# A nanobody against a cyanobacterial LysM domain-containing protein

The nanobody covers a sheet of strands, and the loops that border it, on a LysM peptidoglycan-binding domain-containing protein from Cyanophyceae. This surface mixes small polar side chains and hydrophobic ones, with several charged groups around them.

Target sequence: MSTILNIENLSGLLLTSSVLFGAAAPSAKAIEMVDIHHPQPNDIVTDPVEVCGVGTGRHGEVTMQLLDDDETELSQDFFRVGGVGIWRNFCVTLPLSSVPETAQGELVVSTGTGPDGGPDAIIPVVFGEAIMDDYDGFRAHTVREGETLYSIAQEYYENPDDYQRIIDANPQRIDDIEDLDVGESLRVPLPRDYMR

Starting nanobody sequence: QVQLVESGGGLVQPRGSLRLSCAASGFTISTALMSWYRQAPGKEREMVSTIGSDEDRTNYSDSVKGRFTISRDNAKNTVYLHMNSLKPEDTAVYYCNALWGKTIPWGQGTQVTVSS

In silico complex, binder last:
């Protein structure tokens, strides 16, 4: 545990109670109390969002918040898991209060013991229903020579103007989407009734 | 600028009561998950109680369940911990925090001492 690393009198960004056991982000003093198995970073998730992992809250509580990219809260939960070094599996569901305004979001997980009093994990996610309201999975599309996002959108949606769906499903590419590399794999989101 | 301030701590006799307050500024608590923690001398910080943005959802540690009540007043931007039937084991510094956005603001704490 960052056992003694809370400094209560410096609110805002820094919460350590301990003597300075090291520089900022001292990994040797952080105690892992929760390990999220899914979602993994940038997974496309759907309502309700399932979160699974293992945990051993030192005094028994894991808190979670699901945010869109504007930091609007879409869901929260808190529950007890494990304790006193006993690790237990959990799965919980986070129903969304509304369809997210942004395709991108984050899952924030805390046990109250994270580095400097902050969250134990921040996991980026993609909201499938924000891309399309009938989202039902994706195809891994390997980019072929001569393709553009417009031609790929034409192939899958019969509408080249729907290319934004592909941008939204591939957040690692959000700033460089016009330069597709041949052989690159893109996630192409699909509706429930996709016939190909 | 984002700040939580606890108040209401003090010295109290066993079986007495106290009400702690946690006032927020720089953000509104209406959509935040708010919690109380405590840290006794020589012990690690532990969760005491949590209240969701939906006021019907609360959780308590086993050691305080039935004796402590968490509540929120969104109009005053304040969370409360009403502590009844206090025991010497409740002696600790009490902190509040908020799960709000990517930051988890913490208060600086208020001391509660229950005489033995």
């Amino acid at each position: 545990m960052s056992t003694i690393l809370n400094i209560e009198n410096l609110s805002g960004l820094l919460l350590t109670s301990s003597v300075l056991f090291g520089a900022a982000a001292p990994s040797a003093k952080a105690i892992e109390m929760v390990d999220i198995h899914h979602p993994q970073p940038n997974d496309i998730v759907t309502d309700p969002v399932e979160v699974c992992g293992v945990g051993t809250g030192r005094h028994g509580e894991v808190t979670m918040q699901l945010l869109d990219d504007d930091e609007t809260e879409l869901s929260q939960d808190f529950f007890r898991v494990g304790g006193v070094g006993i690790w237990r599996n959990f799965c919980v569901t986070l129903p969304l209060s509304s369809v997210p305004e942004t395709a991108q979001g984050e899952l924030v997980v805390s046990t109250g013991t994270g580095p400097d009093g902050g969250p134990d994990a921040i996991i980026p996610v993609v909201f499938g229903e924000a891309i399309m309201d009938d989202y039902d999975g994706f195809r891994a599309h390997t980019v072929r020579e001569g393709e553009t996002l417009y031609s790929i959108a034409q192939e899958y949606y019969e509408n080249p103007d729907d290319y934004q769906r592909i941008i939204d499903a591939n957040p690692q590419r959000i700033d460089d989407i016009e330069d597709l590399d041949v052989g690159e794999s893109l996630r192409v989101p699909l509706p429930r009734d996709y016939m190909r | 600028q984002v700040q939580l301030v606890e108040s209401g701590g003090g010295l109290v006799q066993p079986r007495g009561s106290l009400r702690l307050s946690c006032a927020a500024s720089g953000f509104t608590i209406s959509t935040a998950l708010m919690s109380w923690y405590r840290q006794a001398p020589g012990k690690e910080r532990e969760m005491v109680s949590t209240i969701g943005s939906d006021e019907d959802r609360t959780n308590y540690s086993d050691s305080v369940k039935g004796r402590f009540t968490i509540s929120r007043d969104n109009a005053k931007n304040t969370v409360y911990l009403h502590m009844n039937s206090l025991k010497p084991e409740d002696t600790a510094v009490y902190y509040c925090n908020a799960l709000w956005g990517k930051t988890i603001p913490w208060g600086q704490g208020t001391q509660v001492t229950v005489s033995s």

All structures here are computed, and each change in binding is a model's assessment of the predicted interface, with nothing measured. Residues are numbered sequentially along each chain, without an antibody numbering scheme. Every swap is in the nanobody, and each variant is built on and compared with the parent, the best design so far.

## CDR3 over the target's strands

L99W is predicted to weaken binding. In the starting design, L99 of CDR3 rests against the target's T63, M64 and Q65. With tryptophan there, the model cannot place the nanobody reliably, so the new contacts are unknown. A large, rigid indole may be difficult to fit against this stretch of strand.

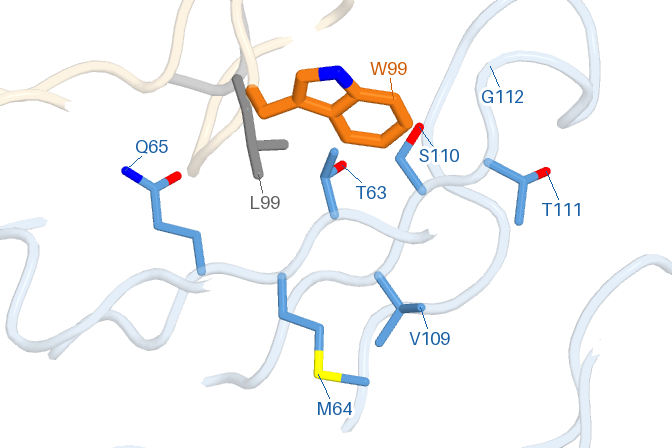
L99W, laid onto the parent's pose near target T63, M64, Q65 and S110, with the old side chain in gray, the new one in orange and target residues in blue. Throughout, dashed lines are the polar contacts of just the one model drawn; a bond that most other predictions lack is treated as absent in the text.

N97F/L99M is a better predicted binder and becomes the parent. M99 keeps the leucine's three contacts, extends to target V108, V109 and S110, and forms a backbone hydrogen bond with Q65. Also in CDR3, N97 had no consistent partner, and F97 only grazes target T63 and S110. Elsewhere, the nanobody's M47 gains contact with target G60. Methionine's long, flexible chain plausibly lets it span two strands, although this variant cannot divide the credit between the swaps.

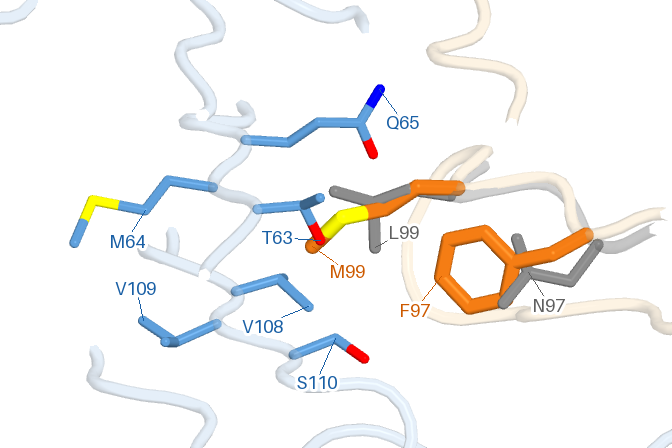
N97F/L99M beside target T63, M64, Q65, V108, V109 and S110.

## Contacts with the target's glutamates

With T50Q, predicted binding is much weaker. T50 of CDR2 hydrogen-bonds to target E61 while lying against E61 and F78, and the variant yields no dependable model of the complex. Glutamine can also donate a hydrogen bond, but its amide sits farther from the backbone, which probably suits this close approach less than threonine's short hydroxyl-bearing side chain.

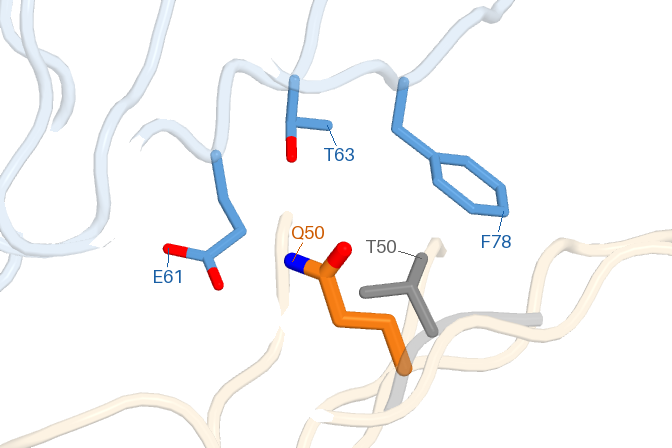
T50Q near target E61, T63 and F78.

K102E/I104L, a pair of CDR3 swaps, also ranks far lower. In the parent, K102 forms salt bridges with target E71 and E106 and touches I122, while I104 sits against the loop residues G118 and P119. The variant's placement is too uncertain to interpret. Putting a negative charge beside two glutamates is the likelier cause, but the change of shape at 104 is not tested separately.

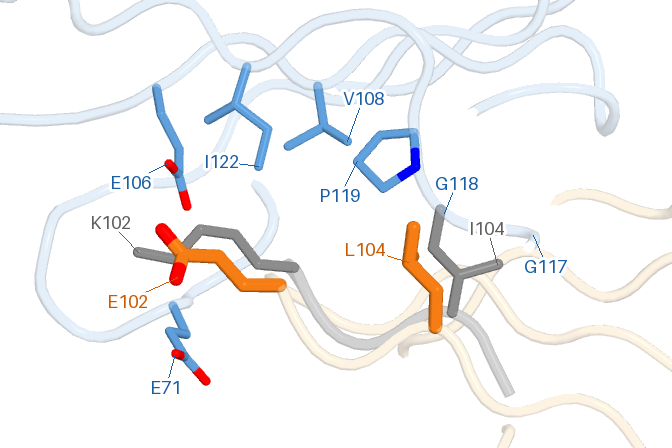
K102E/I104L with target E71, E106, G118, P119 and I122.

G101K is predicted to bind better and is carried forward. The glycine's backbone hydrogen bond to target Q65 gives way to contact between the lysine and E71, and the neighboring K102 gains contact with target L67. A second positive side chain in CDR3 plausibly complements this acidic patch, though K101 makes no salt bridge in this model.

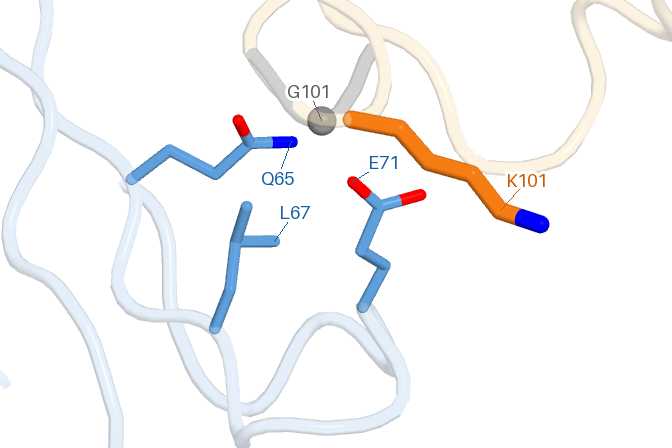
G101K near target Q65, L67 and E71.

## CDR2 along the Q76–F78 strand

G52I is a poorer predicted binder. G52 of CDR2 only brushes target Q76 and F78, whereas isoleucine lies against Q76, D77 and F78. Other contacts rearrange: the nanobody's L33 trades packing against Q76 for a backbone hydrogen bond, and its E46 gains a hydrogen bond to H59. Its M47 loses both a backbone hydrogen bond with H59 and contact with R80. Filling this space seems to come at a cost elsewhere.

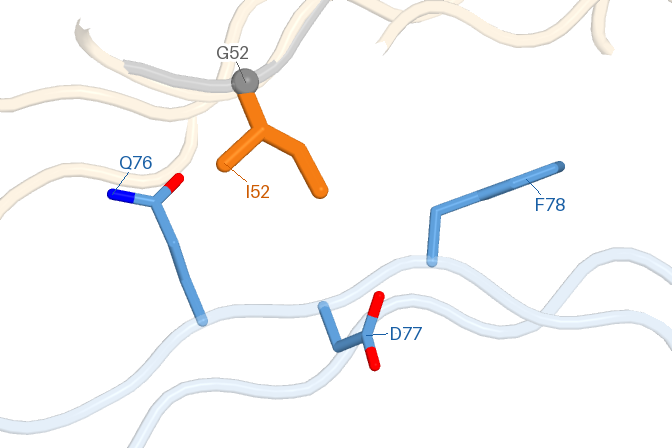
G52I against target Q76, D77 and F78, with the parent laid onto the variant's pose.

G52L leaves predicted binding about the same, and the parent is retained. Leucine reaches the same three target residues as isoleucine. The nanobody's T31 and Y60 gain backbone hydrogen bonds to Q76 and R80, respectively, while L33 loses contact with Q76 and F78, and M47 again loses its bond with H59. Gains and losses appear to cancel. Leucine branches farther from the backbone than isoleucine, which may make it easier to accommodate.

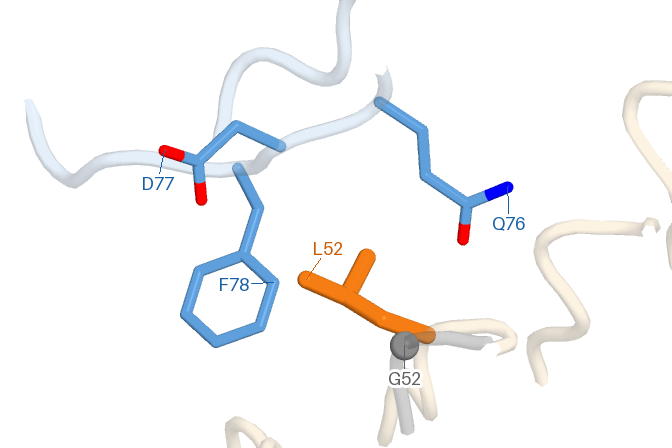
G52L against target Q76, D77 and F78.

S53G/R57E is predicted to weaken binding sharply. Both CDR2 residues engage the same target strand in the parent: S53 hydrogen-bonds to Q76 through its backbone and side chain, and R57 forms a salt bridge with D77, contacts F78 and bonds to its backbone. No reliable binding arrangement emerges for the variant. Glycine removes a hydroxyl and glutamate would face a like charge, so either swap could be responsible.

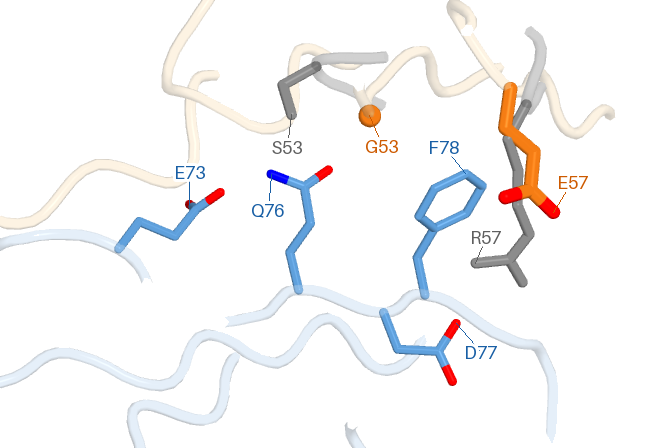
S53G/R57E, laid onto the parent's pose near target E73, Q76, D77 and F78.

G52L/N59S ranks higher and is the new parent. L52 again covers target Q76, D77 and F78, and the backbone hydrogen bonds from the nanobody's T31 and Y60 reappear. S59, also in CDR2, preserves the asparagine's hydrogen bond to E61 and its contact with F78. Three contacts lapse, those of the nanobody's L33 with F78, M47 with R80 and M99 with V109.

Because G52L alone is neutral, N59S makes the difference in this background, though it is not tested without the leucine. The smaller serine may leave more room around F78, but the contacts do not establish this.

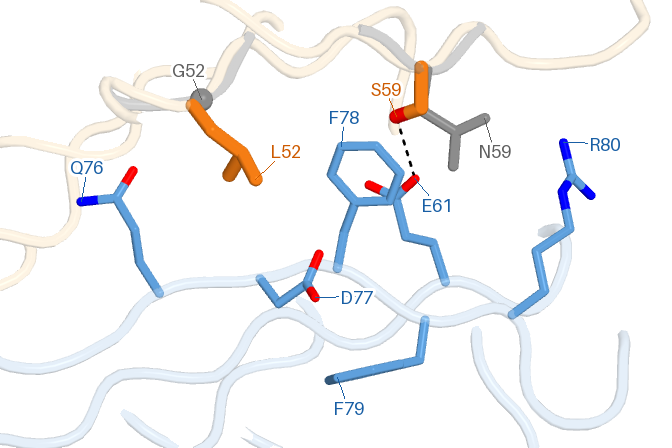
G52L/N59S with target E61, Q76, D77, F78 and R80.

## The CDR loops across the sheet

For A32K/L33I, both in CDR1, predicted binding is weaker. A32 lightly touches target Q76, whereas K32 finds no stable partner, and position 33 moves from T63 to Q76. The whole nanobody shifts. Its T31 switches a backbone hydrogen bond from Q76 to Q65, and its Y37 and D54 gain interactions with G112 and Q76, but T50 leaves F78 and K102 leaves L67. The new seating appears less favorable, and neither swap can be singled out.

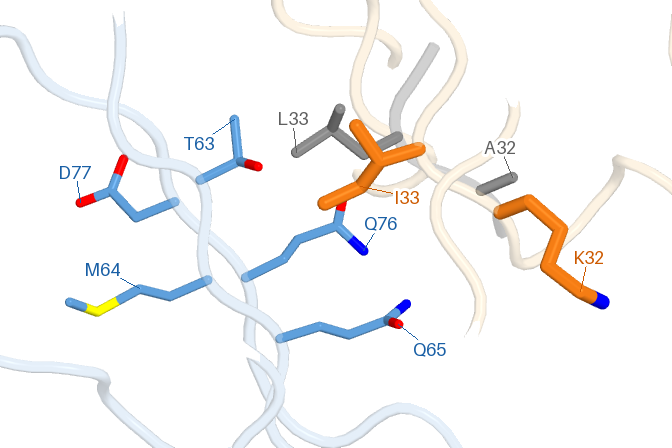
A32K/L33I near target T63, Q65 and Q76.

L33I/M99L is predicted to bind much worse. This time I33 touches both T63 and Q76 of the target. L99 meets only Q65 and V108, where methionine covers T63, M64, V108 and S110. The nanobody's R57 gains a hydrogen bond to the backbone of Q76, and T50 again loses F78. Reduced coverage of the sheet could contribute, but the two swaps are confounded.

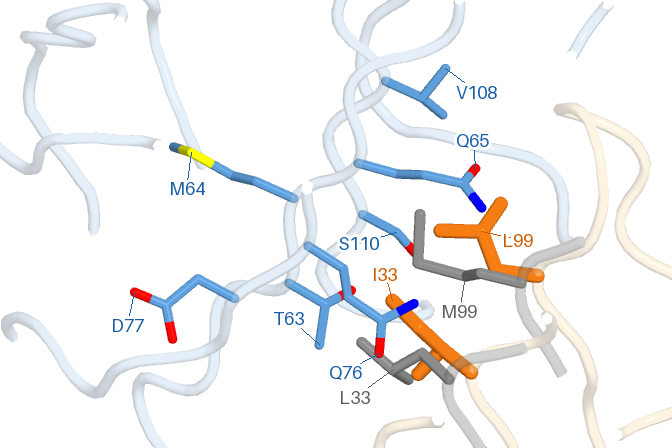
L33I/M99L with target T63, M64, Q65, Q76, V108 and S110.

A32K/M99L ranks lower than the parent. K32 only skims target Q65 and Q76, while L99 here retains all four of the methionine's partners. The nanobody gains an S53 hydrogen bond to E73, an F97 contact with S110 and a K101 salt bridge with E71. However, K102 loses L67 and E106, including the salt bridge. That loss may matter, since the contacts at 99 do not account for the decline.

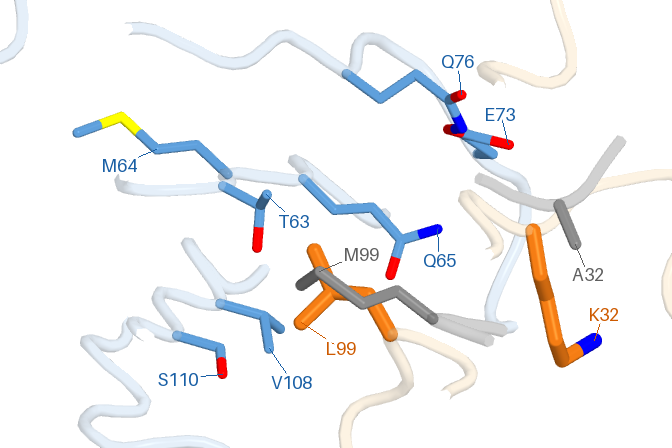
A32K/M99L near target T63, Q65, E73, Q76, V108 and S110.

R57K/I104N is a far poorer predicted binder. In CDR2, K57 preserves the salt bridge with target D77 and adds contact with F78. In CDR3, N104 still lies against G118 and P119. The contacts therefore offer little explanation. A polar amide may suit the glycine–proline surface less than isoleucine does, or lysine may be an imperfect substitute for arginine.

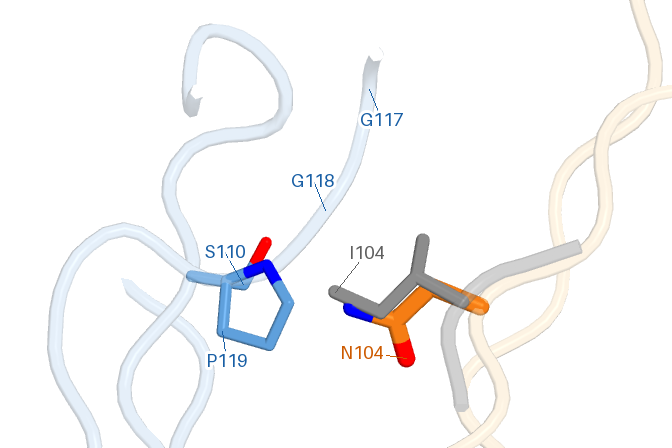
I104N beside target S110, G117, G118 and P119.

M99L alone is predicted to weaken binding greatly. Leucine touches only target Q65, giving up T63, M64, V108 and S110, and the framework residue D62 loses its salt bridge with target R80. This single swap shows that the model prefers methionine at 99 in the present parent. Leucine can reach the same partners, as it does with A32K, but its shorter, branched side chain seems to do so less consistently.

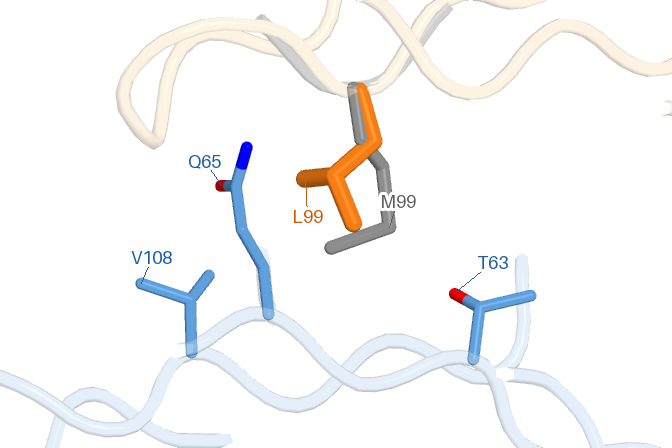
M99L near target T63, Q65 and V108, with the parent laid onto the variant's pose.

With T58S/M99V, predicted binding is far weaker. T58 of CDR2 has only marginal contact with target F78, whereas M99 bridges two strands. The model finds no trustworthy placement for the variant. Valine's short reach is a plausible cause, in keeping with the leucine result, though T58S may contribute.

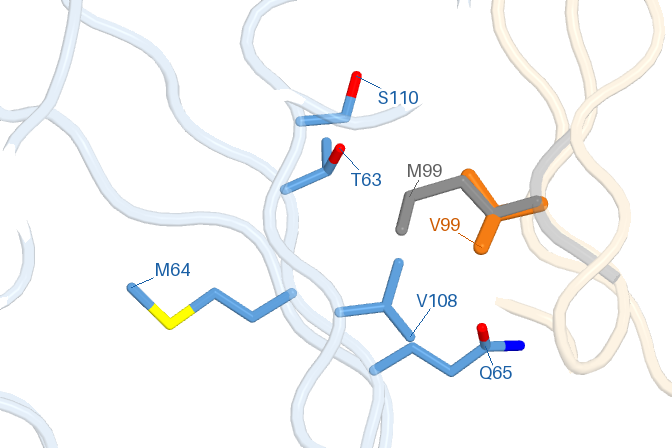
M99V, laid onto the parent's pose near target T63, M64, Q65, V108 and S110.

T31D/M99L ranks much lower. In CDR1, T31's backbone hydrogen bond to target Q76 is lost, and D31 makes only glancing contact with Q76 and the like-charged E73. L99 stays on T63, M64 and Q65 without reaching V108 or S110. Since M99L alone already causes a large predicted loss, the aspartate's share is unclear.

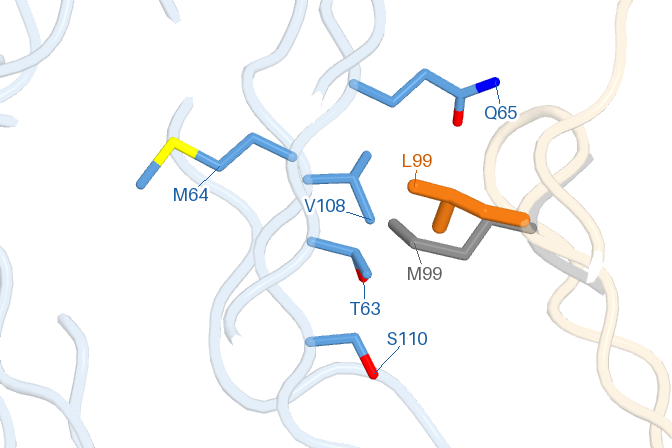
M99L beside target T63, M64, Q65, V108 and S110.

## What the predictions favor on this surface

The best design overall carries G52L/N59S/N97F/L99M/G101K. It is predicted to bind far better than the starting nanobody, and its modelled interface is of moderate confidence.

Final nanobody sequence: QVQLVESGGGLVQPRGSLRLSCAASGFTISTALMSWYRQAPGKEREMVSTILSDEDRTSYSDSVKGRFTISRDNAKNTVYLHMNSLKPEDTAVYYCFAMWKKTIPWGQGTQVTVSS

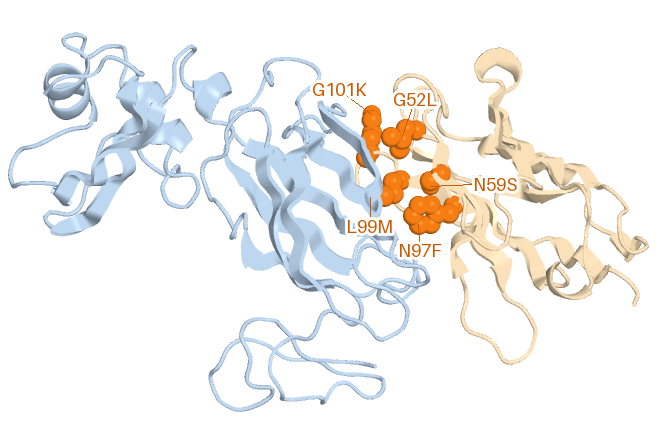
The final complex, with the target in pale blue, the nanobody in pale orange and side chains that differ from the start as orange spheres.

The predictions favor a long, flexible hydrophobic side chain at nanobody position 99, where methionine spans target T63, M64, V108 and S110. They also favor lysines at 101 and 102, facing the acidic patch of E71 and E106. F97 accompanies an improvement, but its own contribution is unresolved.

In CDR2, the favored arrangement has short hydroxyl side chains at 50 and 59, bonding to target E61 beside F78, with leucine at 52 when serine occupies 59. The nanobody's T31 and S53 hydrogen-bond to Q76, and R57 pairs with D77. Its I104 and W106 cover the glycine-rich loop, while framework E44 and D62 pair with target R58 and R80. These contacts persist in the best design, but none is tested by a single swap.

The swaps to avoid, on these predictions, are tryptophan or leucine at 99, glutamine at 50 and isoleucine at 52. Evidence from paired swaps also cautions against valine at 99, acidic residues at 57 or 102, a polar residue at 104, and lysine at 32 or isoleucine at 33.